# Fitting a minibinder to a bacterial acyl carrier protein

How can a small protein grip a surface where greasy and charged side chains sit side by side? The site on this bacterial acyl carrier protein mixes isoleucine, valine and leucine with acidic residues and arginines. Covering the hydrophobic groups is favorable, but taking water away from a charge is costly unless a polar partner replaces it.

Target sequence: MTRDEIFARIADLLVEMFELNRDDITLQSHLVNDLDLDSIDAIDMVVKLQEITGKRVPEDQLRKVRTIADVVDLVQAQLAQA

Starting design, a 72-residue minibinder: MNNNEISEEELEEYLERLIRLFKKLIARNEELLAKLEEAESSEAKIELLSRIKIYSDIFYEEYFDIIKKILQ

The binder meets the site with its first and second helices. Every structure here is a computer model, and every effect on binding is estimated from those models rather than measured. Each mutant is made from, and compared with, the best design so far.

## 1. E47M

Problem: What happens when methionine replaces E47, on the binder's second helix?

Solution: Predicted binding is about the same. E47 forms a salt bridge with R56 in a target loop, whereas methionine finds no lasting partner. The bridge seems to contribute little, perhaps because water solvates both charges about as well as they satisfy each other. The starting design stays.

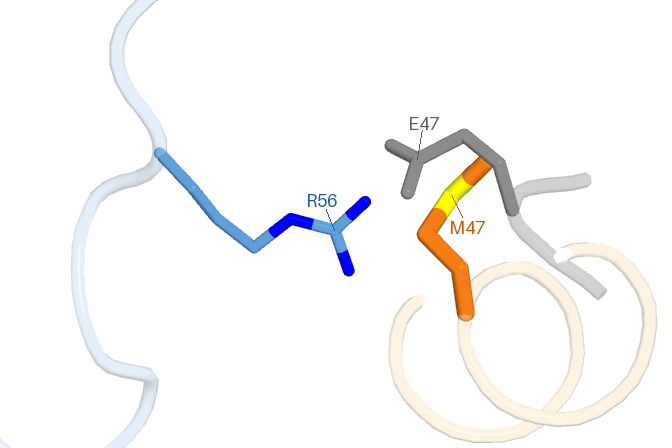
E47M near target R56, with the old side chain gray, the new one orange and target residues blue, as in all the close-ups. In every panel, a dashed line is a polar contact in that particular model; a bond that most other predictions lack is treated as absent in the text.

## 2. D57L

Problem: Binder D57, also on the second helix, lies near the negative charge of target E59. How does leucine fare there?

Solution: D57L leaves predicted binding essentially unchanged. The like-charge pairing disappears, but leucine only grazes E59. Any repulsion was probably mild, and the swap is not kept.

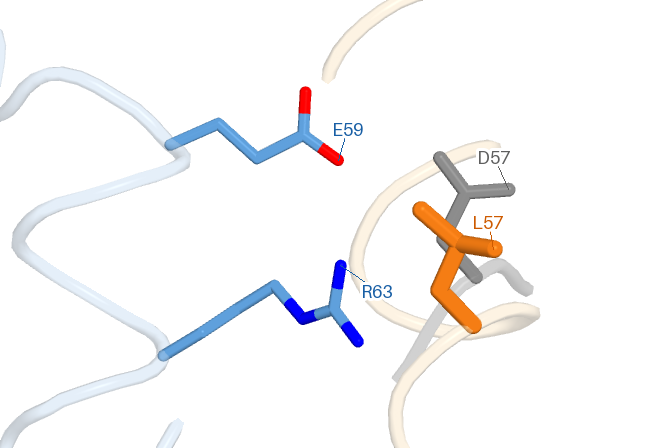
D57L with target E59 and R63.

## 3. L21F

Problem: What does phenylalanine do in place of L21, on the binder's first helix?

Solution: L21F is predicted to weaken binding. Leucine rests against target D38 and I40, while the ring contacts S39 and I40 instead. Binder E62 also loses its hydrogen bond to the backbone of target S39, suggesting that the extra bulk disturbs a neighboring polar contact. Leucine stays.

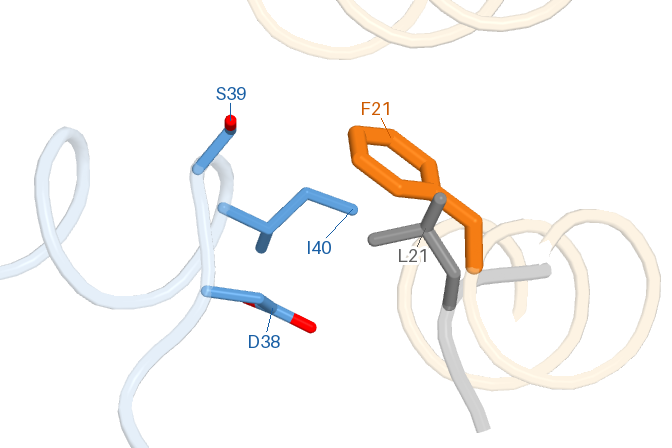
L21F beside target D38, S39 and I40.

## 4. E61D

Problem: How does shortening the binder's E61 to aspartate affect the interface?

Solution: Predicted binding hardly moves. Either acid forms a salt bridge from the second helix to target R63, whose long, flexible side chain can presumably adjust. Binder D57 also comes up against target E59, without evident benefit. E61 is retained.

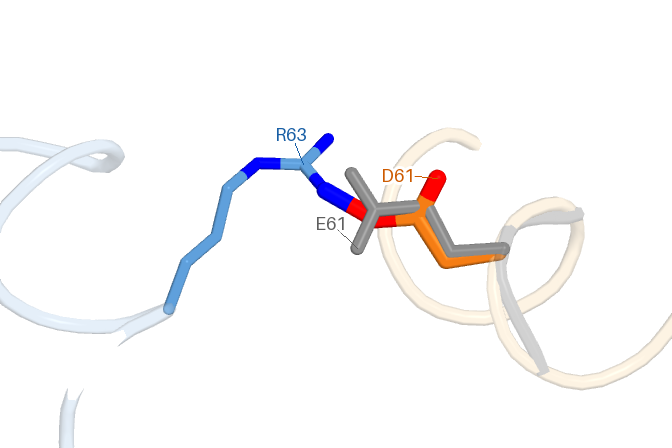
E61D with target R63.

## 5. Y55L

Problem: Binder Y55 projects from the second helix toward the middle of the site. What follows if it becomes leucine?

Solution: This mutant is expected to be a much weaker binder. Tyrosine lies against target I40, I43, D44 and V47 and hydrogen-bonds to D44, so it serves both the greasy and the polar parts of that helix. With leucine, the modelled complex has no reliable arrangement. The swap is rejected.

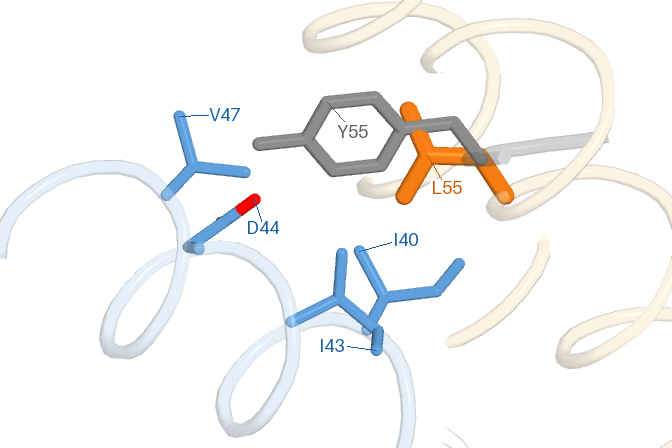
Y55L with target I40, I43, D44 and V47.

## 6. Y55V

Problem: And what about valine, a compact, branched side chain, at binder position 55?

Solution: Y55V is predicted to weaken binding sharply, and again the binder cannot be placed with confidence. Valine has neither tyrosine's reach across the hydrophobic patch nor a hydroxyl for target D44, and either lack could matter. Tyrosine remains.

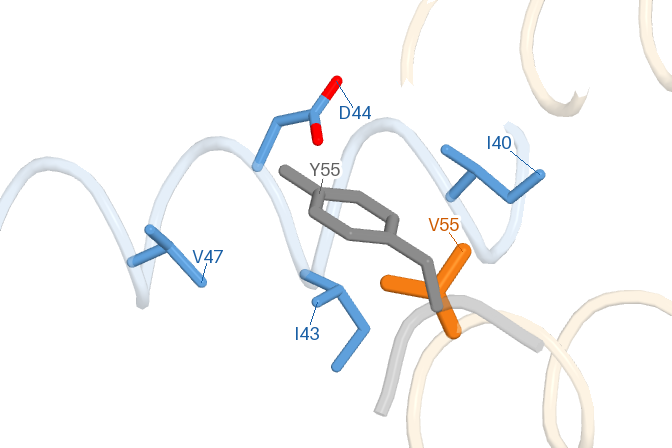
Y55V with target I40, I43, D44 and V47.

## 7. L21A

Problem: What is the effect of trimming binder L21 to alanine?

Solution: Predicted binding is weaker. The model gives no trustworthy placement, so alanine's contacts cannot be compared with those leucine makes to target D38 and I40. Since larger and smaller side chains both fare worse, leucine appears well sized for this spot, and it stays.

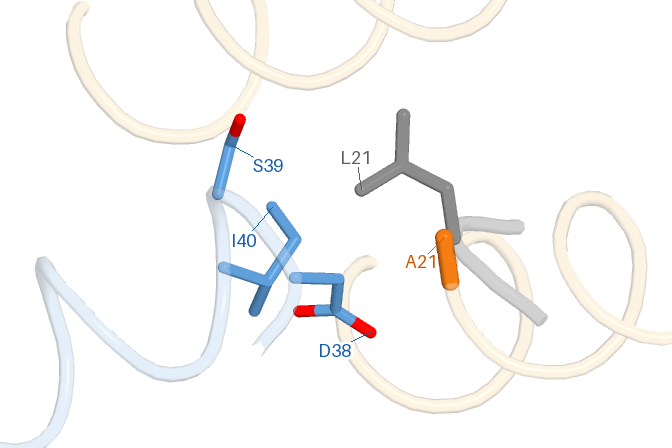
L21A beside target D38, S39 and I40.

## 8. E47Q

Problem: Glutamine keeps glutamate's shape without its charge. How does it behave at binder position 47?

Solution: E47Q makes no appreciable difference to predicted binding. The salt bridge to target R56 goes, and no stable contact replaces it. As with methionine, the ion pair looks dispensable. The design is unchanged.

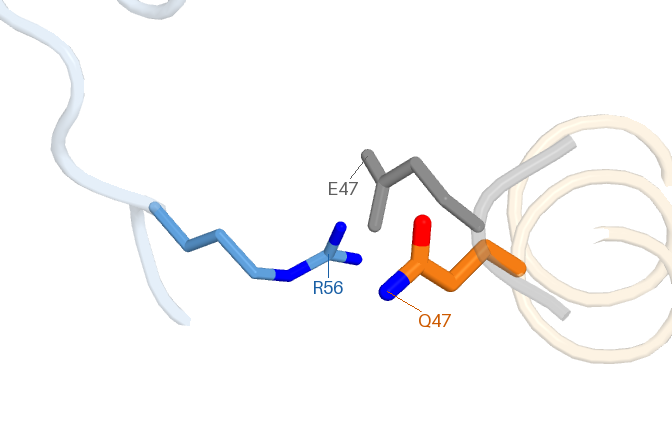
E47Q near target R56.

## 9. D57V

Problem: What does valine do in place of binder D57?

Solution: The mutant is expected to bind about as well as the starting design. Valine removes the charge next to target E59 but merely brushes E59 and R63. Like leucine, it probably finds little hydrophobic surface to cover among these charged residues. It is not adopted.

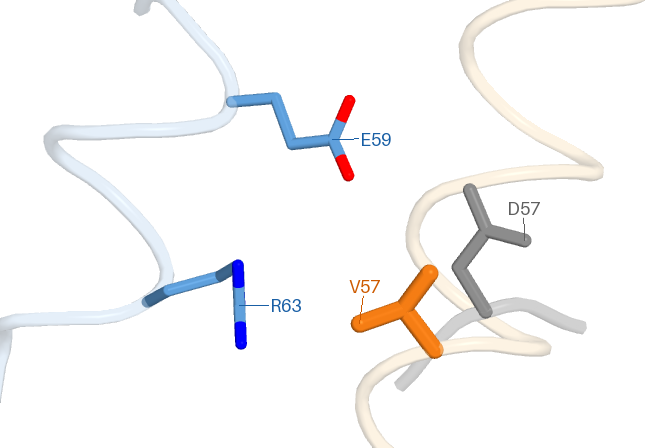
D57V with target E59 and R63.

## 10. R20L

Problem: What comes of exchanging R20, on the binder's first helix, for leucine?

Solution: Predicted binding stays level. Neither side chain holds a contact with the target, so even this large change in chemistry apparently goes unfelt at the interface. The starting design is still the best design so far.

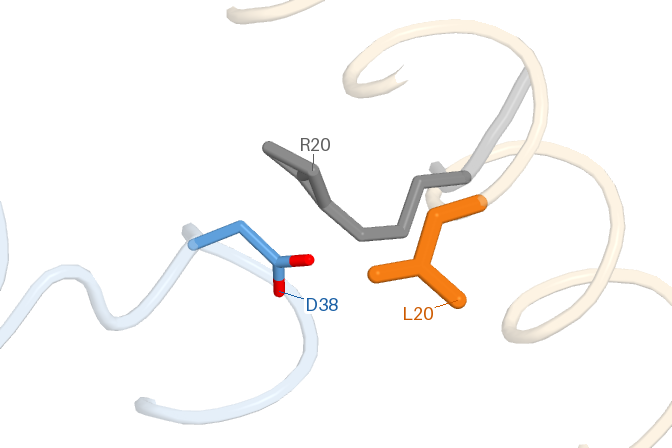
R20L with target D38.

## 11. I58F

Problem: How does phenylalanine compare with I58, on the binder's second helix?

Solution: I58F is predicted to strengthen binding greatly. Isoleucine touches target S39 and I43. Phenylalanine keeps I43, extends to L62 and R63, and comes with a backbone hydrogen bond to S39. On the first helix, binder L25 and R28 now meet target I40 as well. The broad ring likely fills hydrophobic space that isoleucine leaves open, seating the whole binder more closely. This mutant becomes the best design so far.

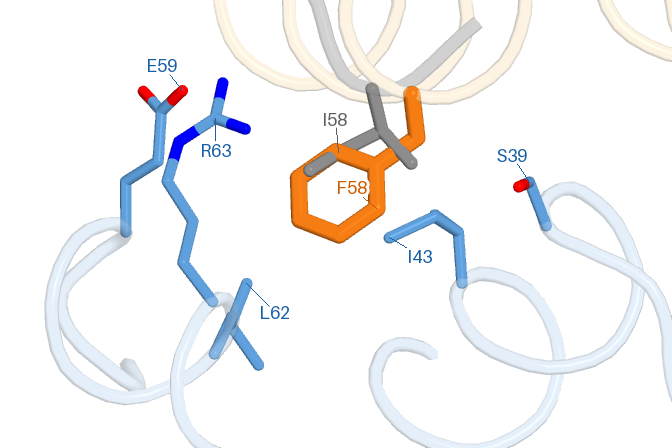
I58F among target S39, I43, E59, L62 and R63.

## 12. E47W

Problem: With F58 in place, what does tryptophan do at binder position 47?

Solution: Predicted binding is weaker. Glutamate only skims target R56 in this design, whereas tryptophan lies against it. Aromatic rings often pair well with arginine, so the contacts do not explain the loss. An added contact is no guarantee of a gain, and E47 stays.

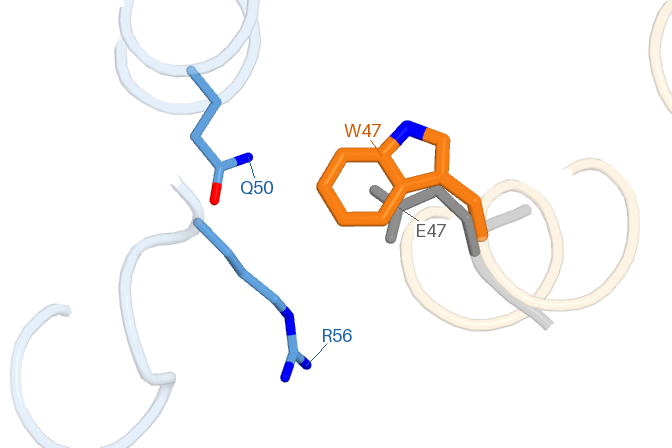
E47W near target Q50 and R56.

## 13. L25M/E47M/E62Q

Problem: What happens when L25M on the binder's first helix joins E47M and E62Q on its second?

Solution: The mutant is expected to be a far weaker binder. M25 scarcely reaches target I40, which leucine covers, and binder R28 loses I40 too. M47 gives up a faint contact with target R56. Q62 preserves glutamate's contacts with target D38 and S39, including the hydrogen bonds to S39. Looser packing around I40 is a plausible cause, but the swaps come together and none can be singled out. All are discarded.

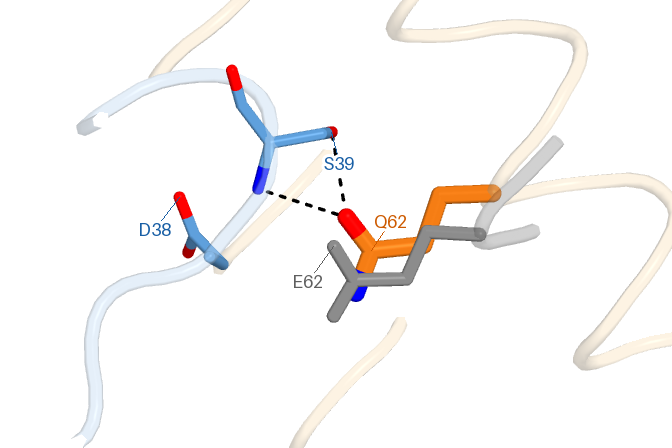
E62Q, one of this mutant's swaps, with target D38 and S39.

## 14. K24H

Problem: Binder K24 faces target D38 and D41 from the first helix. What does histidine do there?

Solution: K24H is predicted to weaken binding. Histidine still touches target D38 and I40, but lysine's salt bridges to D38 and D41 become hydrogen bonds. Binder L21 and R28 lose contact with I40, and binder S50 loses its hydrogen bond to target R56. A short, mostly neutral ring probably suits the paired acids less well than a flexible positive chain. Lysine is kept.

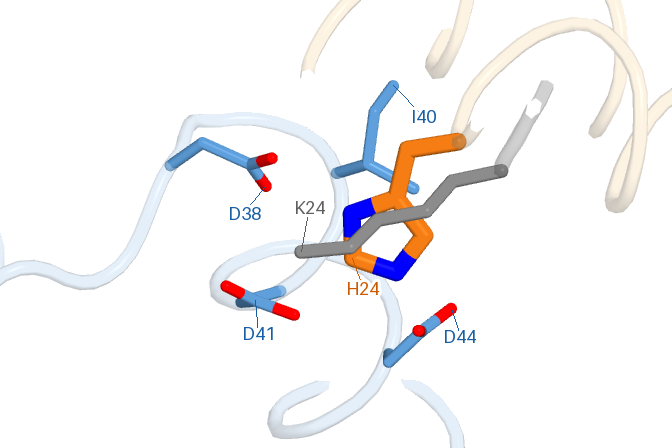
K24H with target D38, I40, D41 and D44.

## 15. Y55M

Problem: How does methionine, long and flexible, fare in place of binder Y55?

Solution: Predicted binding is much weaker. Methionine reaches target I40 and I43 but loses V47 and D44, hydrogen bond included. Binder L25 and R28 slip off I40, binder I54 leaves I43, and binder E62 now has its charge near that of target D38. Leucine, valine and methionine all lack both ring and hydroxyl, so tyrosine's advantage could come from either or both. Y55 stays.

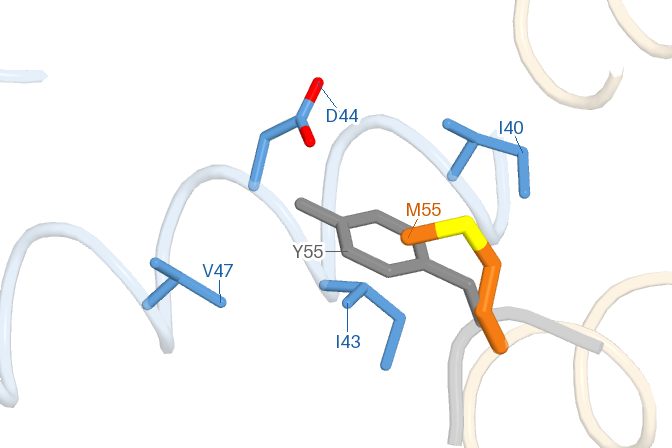
Y55M with target I40, I43, D44 and V47.

## 16. D57A/F58Q/E61D

Problem: What do these swaps, clustered on the binder's second helix, do together?

Solution: They are predicted to weaken binding substantially. A57 escapes the like charge of target E59 but forfeits the salt bridge that D57 makes to target R63 in this design. D61 keeps its own bridge to R63. Q58 retains target I43 and the backbone hydrogen bond to S39, and hydrogen-bonds to R63, but no longer covers L62. Binder L25 and R28 lose target I40. Removing the ring is a reasonable suspect, though this mutant does not isolate it. The I58F design stands.

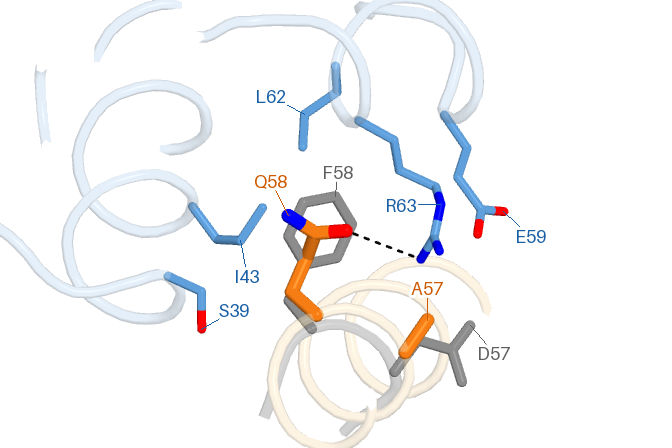
F58Q and D57A with target S39, I43, E59, L62 and R63.

## 17. R51W

Problem: What follows when tryptophan replaces R51, on the binder's second helix?

Solution: R51W is expected to be a stronger binder. Arginine touches only target V47, while tryptophan spreads over I43, V47 and Q50. A wide, largely nonpolar ring probably suits this stretch better than a charged chain. The predicted gain comes even though binder L25 and R28 lose target I40 and binder I54 loses target L62. W51 joins F58 in the best design so far.

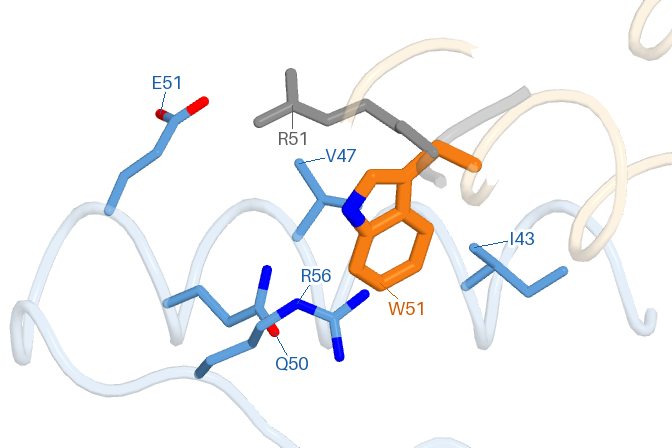
R51W with target I43, V47, Q50, E51 and R56.

## 18. N29M/S50Y/D57E

Problem: How does the design respond to N29M on its first helix, with S50Y and D57E on its second?

Solution: Predicted binding is stronger. Y50 leans on target R56, which serine hardly reaches. E57 remains near the like charge of target E59 but forms a salt bridge to R63 that aspartate lacks in the preceding design. Position 29 holds no target contact before or after. The ring and the longer acid could each help, but the credit belongs to the set, which is carried forward whole.

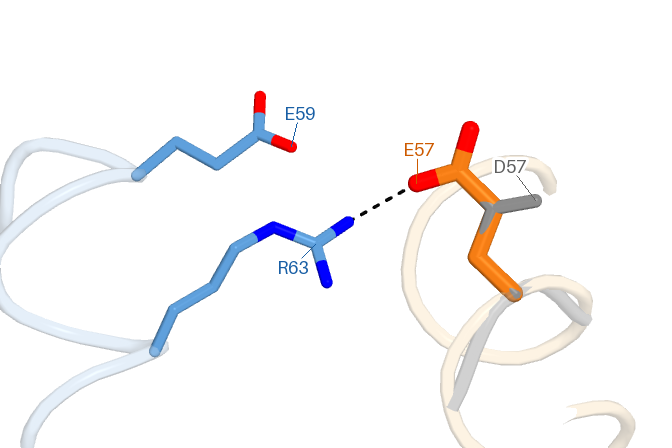
D57E, one of this mutant's swaps, with target E59 and R63.

## 19. L11I/L25F/E47D

Problem: What results from L11I and L25F on the binder's first helix, together with E47D on its second?

Solution: Predicted binding is much as before. Position 11 stays clear of the target, F25 meets target I40 as leucine does, and D47 keeps the salt bridge that E47 makes to target R56 in this design. Binder F58 loses its backbone hydrogen bond to target S39, with no clear net cost. These swaps are not kept.

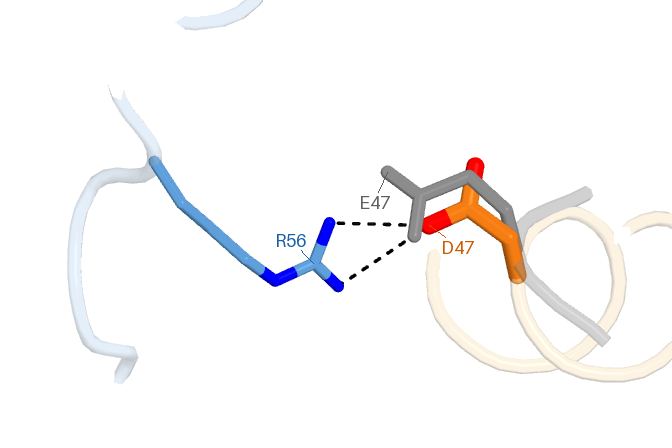
E47D, one of this mutant's swaps, with target R56.

## What this target wants

The best design overall carries N29M/S50Y/R51W/D57E/I58F. It is expected to be a much stronger binder than the starting design, and its interface is modelled with confidence.

Final design: MNNNEISEEELEEYLERLIRLFKKLIARMEELLAKLEEAESSEAKIELLYWIKIYSEFFYEEYFDIIKKILQ

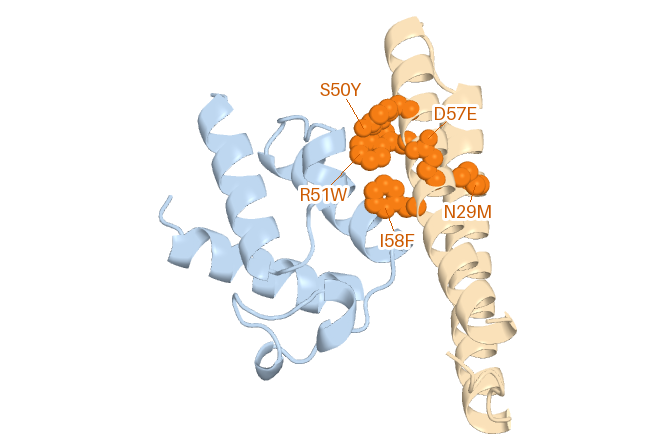
The final complex, with the target pale blue, the binder pale orange and the side chains that differ from the start shown as orange spheres.

The predictions favor an aromatic core on the binder's second helix, gathered around target I43. Tyrosine at 55 covers target I40 and I43 and hydrogen-bonds to D44. Phenylalanine at 58 reaches toward target L62 and R63, and tryptophan at 51 extends over target V47 and Q50.

Around that core, they favor leucine at binder position 21 and lysine at 24, facing target D38 and D41. Binder L25 rests on target I40, R28 pairs with target D44, I54 meets target I43 and L62, and E62 hydrogen-bonds to target S39, though none of these is tested alone. Y50 beside target R56 and E57 beside target R63 are supported only together with M29. Binder position 20 tolerates leucine, and either acid serves at 61.

The predictions argue against aliphatic replacements at binder position 55, alanine or phenylalanine at 21, histidine at 24 and tryptophan at 47. Simply removing the charge at 47 or 57 brings no expected gain. Added bulk is most clearly favored where it covers the target's hydrophobic patch, with polar partners kept for the charges around it.